# Minibinder design against a Eubacteriales acylphosphatase

Target, acylphosphatase from Eubacteriales: MEVIREHLVFTGRVQGVGFRYRASHLAGHYGVTGWIRNNYDGSVEAEMQGREEILDQIIQSLKQDSYIRIDWVTRDRMEPKPEERRFSVRY

Starting binder: MRRIEVVADDPEAVVERLRATFPRFPAPWRENDDGSYTISLIDPDGRRAVVTLPADIDARLVLERLAR

This is the structural model for those sequences.
Amino acid sequence: MEVIREHLVFTGRVQGVGFRYRASHLAGHYGVTGWIRNNYDGSVEAEMQGREEILDQIIQSLKQDSYIRIDWVTRDRMEPKPEERRFSVRY
Amino acid sequence: MRRIEVVADDPEAVVERLRATFPRFPAPWRENDDGSYTISLIDPDGRRAVVTLPADIDARLVLERLAR
Repeated sequence: MEVIREHLVFTGRVQGVGFRYRASHLAGHYGVTGWIRNNYDGSVEAEMQGREEILDQIIQSLKQDSYIRIDWVTRDRMEPKPEERRFSVRY
Repeated sequence: MRRIEVVADDPEAVVERLRATFPRFPAPWRENDDGSYTISLIDPDGRRAVVTLPADIDARLVLERLAR
């Protein structure tokens, strides 16, 4: 099962609602590596690396959170970083 | 290839954002087995993009508006 890396942008009610904390918790649970940050325009931007079905599962869980409202998700495949070992919050 | 997953349920807002994001309409589309719809688009960089409309949105209204 191939590890992939995706660049993600989430829009909606995604800042100030615990989105980065919940995403980081899910990533740590499933061994997904990458990073997440709030963008100035109100979106949340991330890179997530792991098996594609696991990334799909994390995104689906975030879509179903009752406090977070995601309107759109943009997903772009990118080159993996095979030595990456953690998921971090960026500022 | 870029994938866009629409979650919002307001067809008017979805149409407005798609037209603001993508330069060329009309665009081909199909209904998926699960009742969702896939629209095939070209982004401003000339790259292919796939937009998924969820089964519970009024996709017919979205697709009709995008045809204009």

All structures and effects of edits were inferred from computational predictions rather than measured.

## The first strand and the scaffold

With phenylalanine in place of Arg3, on the binder's first strand, predicted affinity was lower than for the starting design. The arginine had formed salt bridges with target Glu6, Glu52 and Asp56 and rested against target Arg75 despite their like charges. Phenylalanine kept only the backbone hydrogen bond to Arg75, so the lost charge pairing was the likely cost.

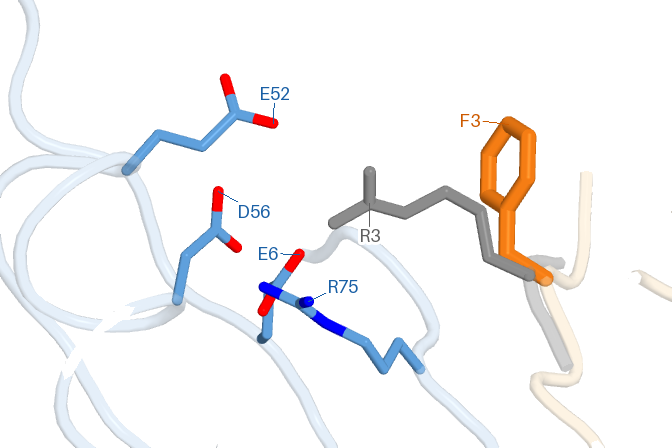
Phenylalanine (orange) in place of binder Arg3 (gray), with target Glu6, Glu52, Asp56 and Arg75 (blue). Only one of the repeated predictions is pictured each time, with dashes for its possible hydrogen bonds; some don't hold up in repeat predictions, and the text doesn't count them.

The next variant combined lysine in place of Arg3, isoleucine in place of Val7 and valine in place of Leu18. It ranked far worse. The edits spanned the strand, the following loop and the first helix, but the binder could not be placed reliably, leaving no contacts to interpret.

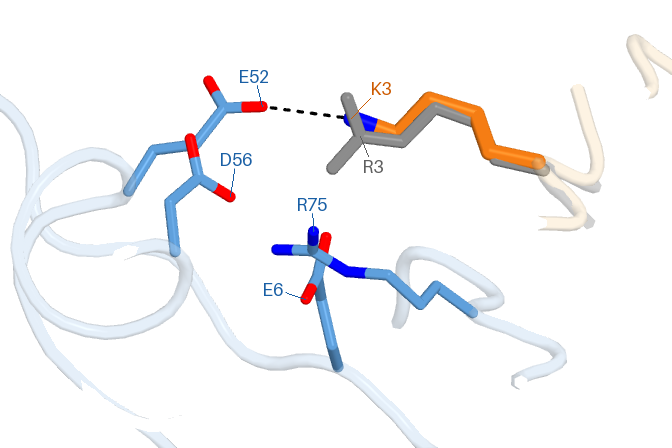
Lysine in place of Arg3, with target Glu6, Glu52, Asp56 and Arg75.

Serine in place of the binder's own Asp56 was predicted to be helpful, and this variant became the current lead. Neither side chain at this loop position touched the target consistently, so the contacts did not explain the gain.

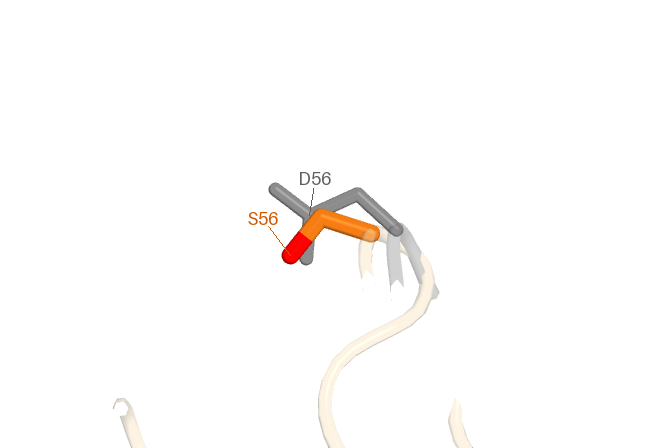
Serine in place of binder Asp56, with no target residue close enough to draw.

Lysine in place of Arg2 left predicted affinity about the same and was not kept. Both first-strand side chains lay against target Thr74 and Asp76. Only arginine formed a salt bridge with Asp76, which suggested that this bridge was dispensable.

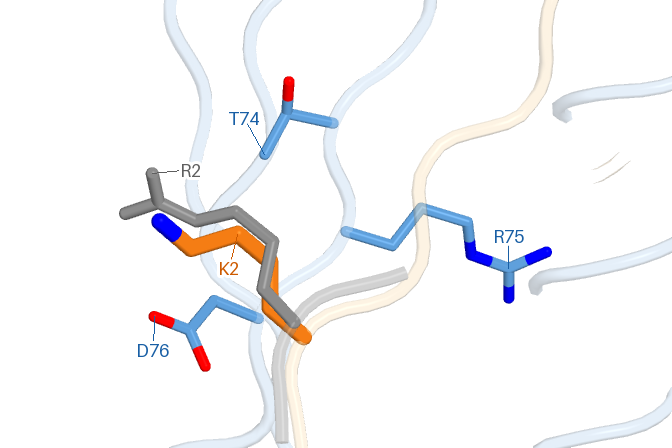
Lysine in place of Arg2, with target Thr74, Arg75 and Asp76.

With phenylalanine in place of Ile39, on the third strand, computed binding went down sharply. Neither residue made lasting contact with the target, but binder Arg47 lost its salt bridge to target Asp76. The bulkier ring may have disturbed the binder's own packing.

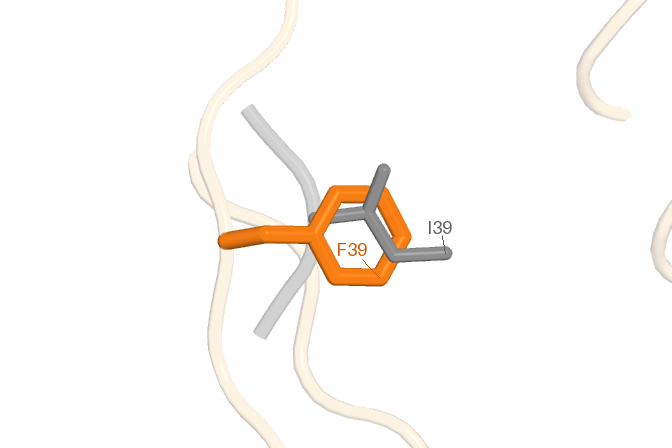
Phenylalanine in place of Ile39, with no target residue close enough to draw.

## The loop beside target Asp71 and its surroundings

Aspartate in place of Val7 ranked worse than the current lead. This loop valine had nestled against target Lys63, Ile70 and Asp71. Aspartate kept the backbone bond to Asp71 and gained a salt bridge to Lys63, but left Ile70, and binder Arg47 lost its bridge. The new charge pair apparently could not make up for those losses.

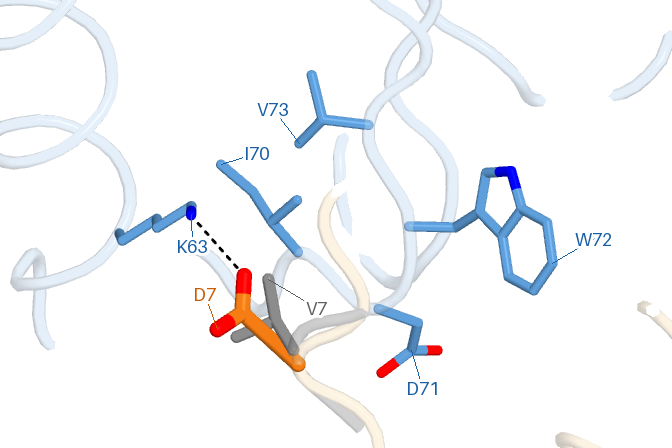
Aspartate in place of Val7, with target Lys63, Ile70 and Asp71.

Lysine in place of Val7, asparagine in place of Ala8 and phenylalanine in place of Arg17 came together, and predicted affinity decreased greatly. Asn8 added a hydrogen bond to target Asp71, but helix position 17 lost one to target Thr11. Binder Glu5 and Arg47 also lost their bridges to target Lys63 and Asp76, respectively. Repulsion between Lys7 and target Lys63 may have contributed, though no edit was isolated.

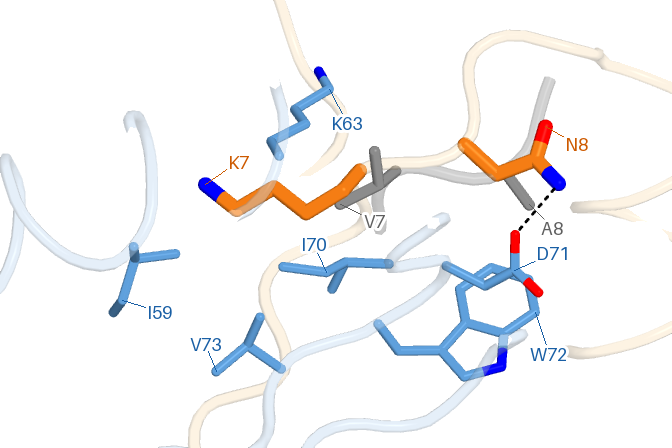
Lysine in place of Val7 and asparagine in place of Ala8, with target Lys63, Ile70, Asp71 and Val73.

Another variant carried lysine in place of Arg2, arginine in place of Ala8 and glutamate in place of Thr21. Computed binding went up, and all three edits joined Ser56 in the current lead. Arg8 kept alanine's backbone bond to target Asp71, added a salt bridge to it and lay along target Arg69 despite the like charge. Binder Asp9 gained a hydrogen bond to target Trp72 and binder Val14 settled against that ring, while a few contacts elsewhere lapsed. Lys2 had been neutral alone and Glu21, on the helix, made no persistent contact, so Arg8 was a plausible but unproven cause.

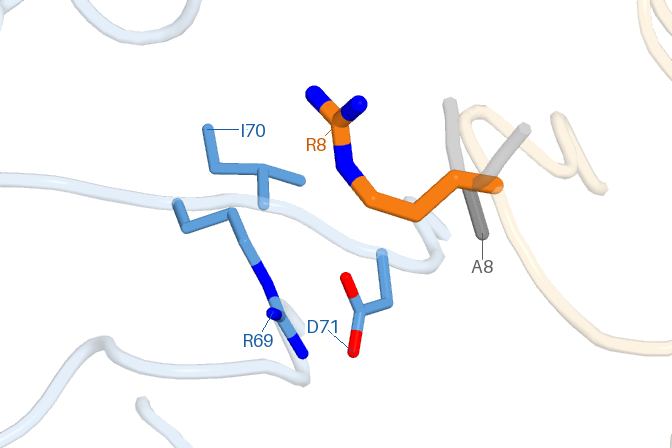
Arginine in place of Ala8, with target Arg69, Ile70 and Asp71.

Threonine in place of Val14, on the first helix, was predicted to be harmful. Threonine is similar in shape but more polar, and it only grazed target Trp72, where valine had packed. Binder Asp9 also lost its bond to Trp72, and Arg8 left target Arg69. A small nonpolar side chain seemed to fit this spot better.

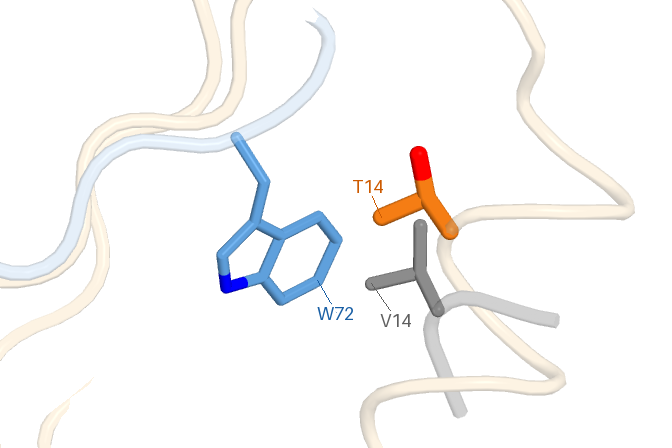
Threonine in place of Val14, with target Trp72.

Isoleucine in place of Ser40, on the third strand, was predicted to be harmless but brought no clear gain and was not carried forward. Neither residue engaged the target steadily. A backbone hydrogen bond appeared between binder Met1 and target Arg77, without evident benefit.

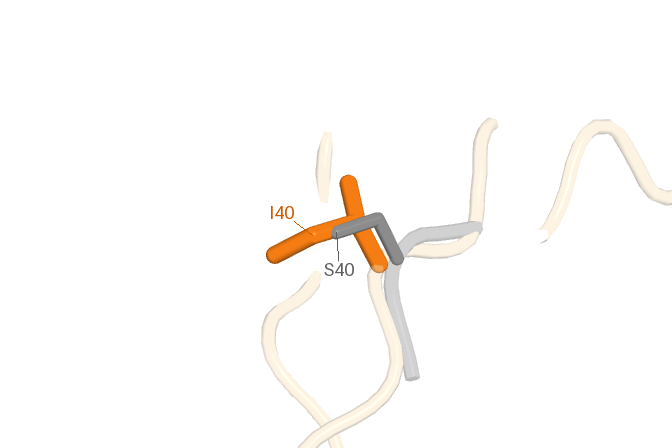
Isoleucine in place of Ser40, with no target residue close enough to draw.

Aspartate in place of Val7 was tried again, now beside Arg8, and predicted affinity was far lower. It again traded contact with target Ile70 for a salt bridge to target Lys63. This time Arg8 also lost its bridge to target Asp71 and its packing against target Arg69, which may explain the larger penalty.

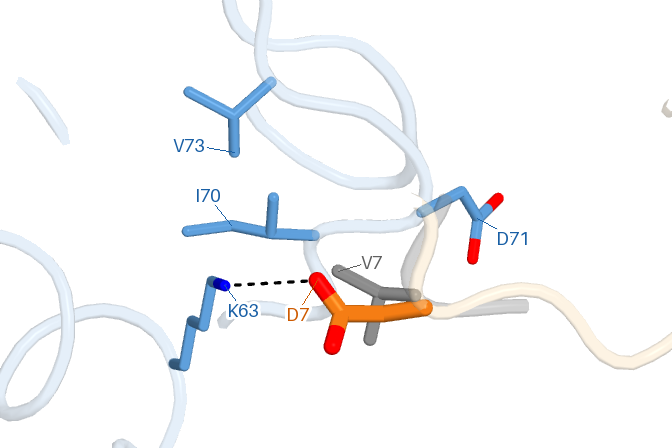
Aspartate in place of Val7, with target Lys63, Ile70, Asp71 and Val73.

A variant with valine in place of Ile4, methionine in place of Glu5 and tyrosine in place of Arg8 ranked far worse. Val4 still reached target Trp72, and the backbone bonds at positions 5 and 8 survived. However, their now uncharged side chains gave up the salt bridges to target Lys63 and Asp71, and binder Asp9 lost its hydrogen bond. Backbone pairing alone seemed insufficient, although the cost could not be assigned to one edit.

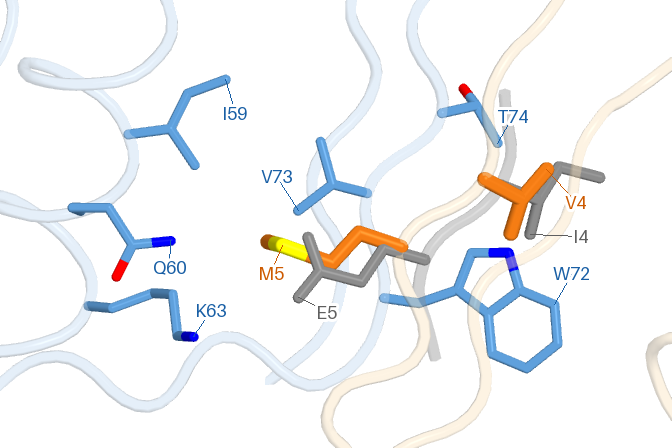
Methionine in place of Glu5 and valine in place of Ile4, with target Lys63, Trp72, Val73 and Thr74.

## Around target Trp72

With lysine in place of Asp9, in the loop, predicted affinity decreased steeply. Aspartate can accept a hydrogen bond from the ring NH of target Trp72, whereas lysine merely leaned against the residue. Binder Arg8 also lost its bridge to target Asp71, perhaps unsettled by a second positive charge next door.

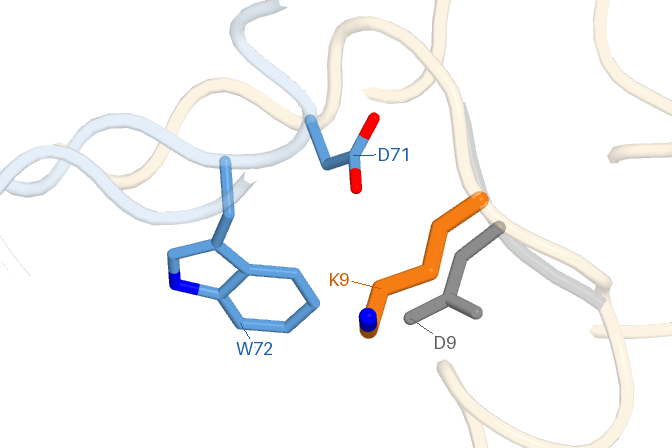
Lysine in place of Asp9, with target Asp71 and Trp72.

Methionine in place of Val7, isoleucine in place of Val14 and isoleucine in place of Leu18 were together predicted to be very harmful. Met7 touched more of the target than valine had, adding Lys63 and Val73. On the helix, though, Ile14 lost steady contact with target Trp72 and Ile18 only brushed it, while Asp9 lost its bond to the ring. Shape therefore seemed to matter here as well as hydrophobicity.

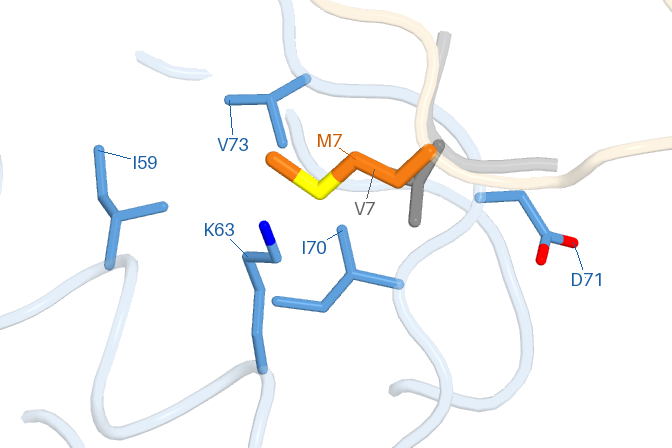
Methionine in place of Val7, with target Ile59, Lys63, Ile70, Asp71 and Val73.

Next came glutamine in place of Met1, lysine in place of Arg3 and phenylalanine in place of Leu18. Computed binding went far down. Position 1 stayed marginal, Lys3 kept the bridges to target Glu6 and Glu52, and Phe18 still met target Trp72. Packing against target Arg75 and Arg69 was lost, as was binder Asp9's hydrogen bond, but these changes did not clearly account for so large a drop.

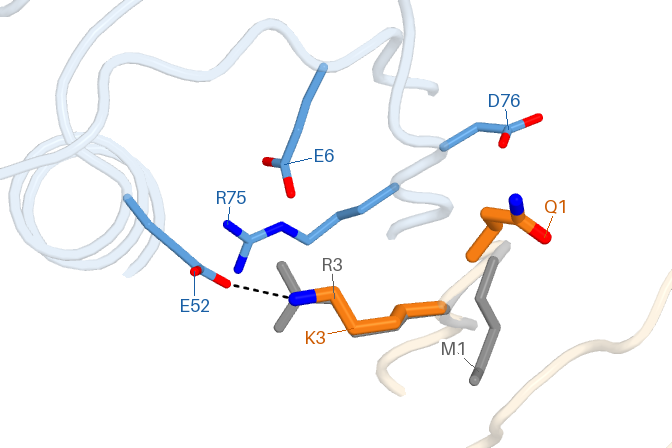
Lysine in place of Arg3 and glutamine in place of Met1, with target Glu6, Glu52, Arg75 and Asp76.

With threonine in place of Ala13, on the first helix, predicted affinity was higher, and the edit entered the current lead. Neither residue had a stable contact with the target, leaving the gain unexplained.

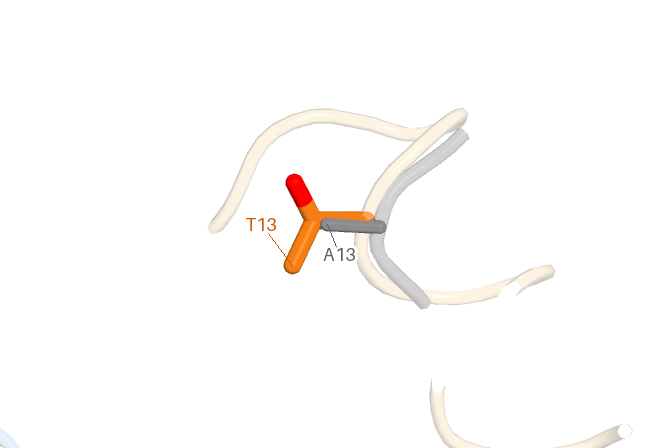
Threonine in place of Ala13, with no target residue close enough to draw.

## Side chains along the paired strands

Aspartate in place of Glu5 ranked worse. The shorter acid kept both the salt bridge to target Lys63 and the backbone bond to target Val73, but binder Arg3 lost its bridge to target Glu6. Reaching Lys63 with less length may have shifted the strand.

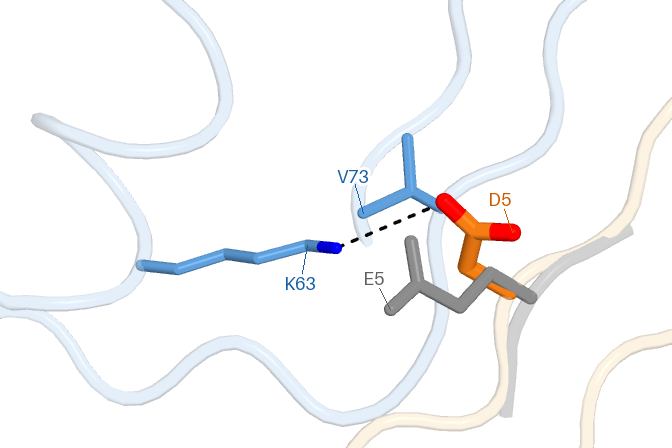
Aspartate in place of Glu5, with target Lys63 and Val73.

With tyrosine in place of Lys2, phenylalanine in place of Arg3 and tyrosine in place of Asp9, predicted affinity decreased. Tyr2 lay against target Thr74 and Asp76 as lysine had. Phe3 gave up the bridges to target Glu6 and Glu52, and Tyr9 lost the bond to target Trp72. Both losses echoed earlier single edits, and either could have contributed.

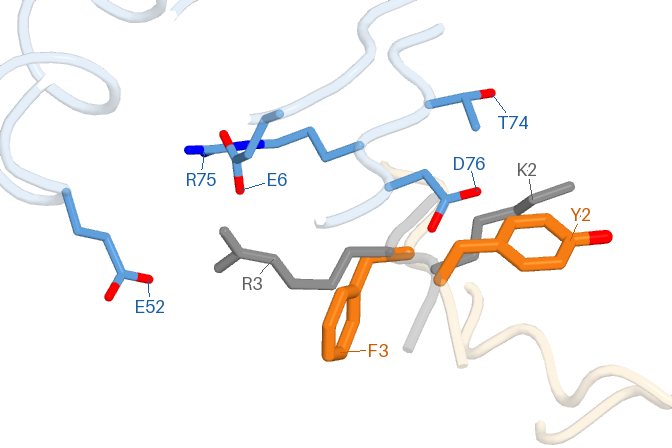
Phenylalanine in place of Arg3 and tyrosine in place of Lys2, with target Glu6, Glu52, Thr74, Arg75 and Asp76.

## The whole interface

The best design carried lysine in place of Arg2, arginine in place of Ala8, threonine in place of Ala13, glutamate in place of Thr21 and serine in place of Asp56. It ranked far better than the start, and its interface was predicted with confidence.

Final binder: MKRIEVVRDDPETVVERLRAEFPRFPAPWRENDDGSYTISLIDPDGRRAVVTLPASIDARLVLERLAR

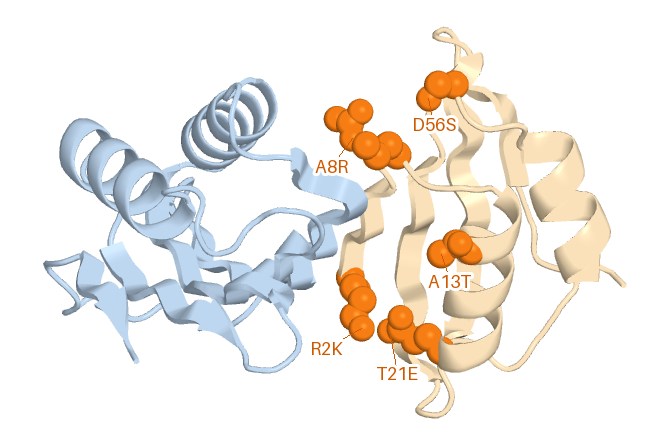
The final complex, with the target pale blue, the binder pale orange and side chains that differ from the start as orange spheres.

The predictions favored a binder whose first strand and loop paired with the target backbone, joining binder positions 3, 5, 7 and 8 to target Arg75, Val73 and Asp71. Along this stretch they favored long, complementary charges: Arg3 facing target Glu6 and Glu52, and Glu5 facing target Lys63. Position 2 accepted lysine or arginine, with binder Arg47 bridging to target Asp76. In the loop, compact, nonpolar Val7 suited target Ile70. Arg8 ended up packed against target Arg69 and Asp71 and hydrogen-bonded to the Ile70 backbone, without its earlier salt bridge.

Around target Trp72, the favored design placed nonpolar Ile4, Val6, Val14 and Leu18, the long chain of Arg17 and a hydrogen bond acceptor at Asp9. The predictions argued against phenylalanine at binder positions 3 or 39, aspartate at 5 or 7, lysine at 9 and threonine at 14. They also showed that an added salt bridge could accompany a worse design, and that positions without steady target contact, such as 13 and 56, could still raise predicted affinity.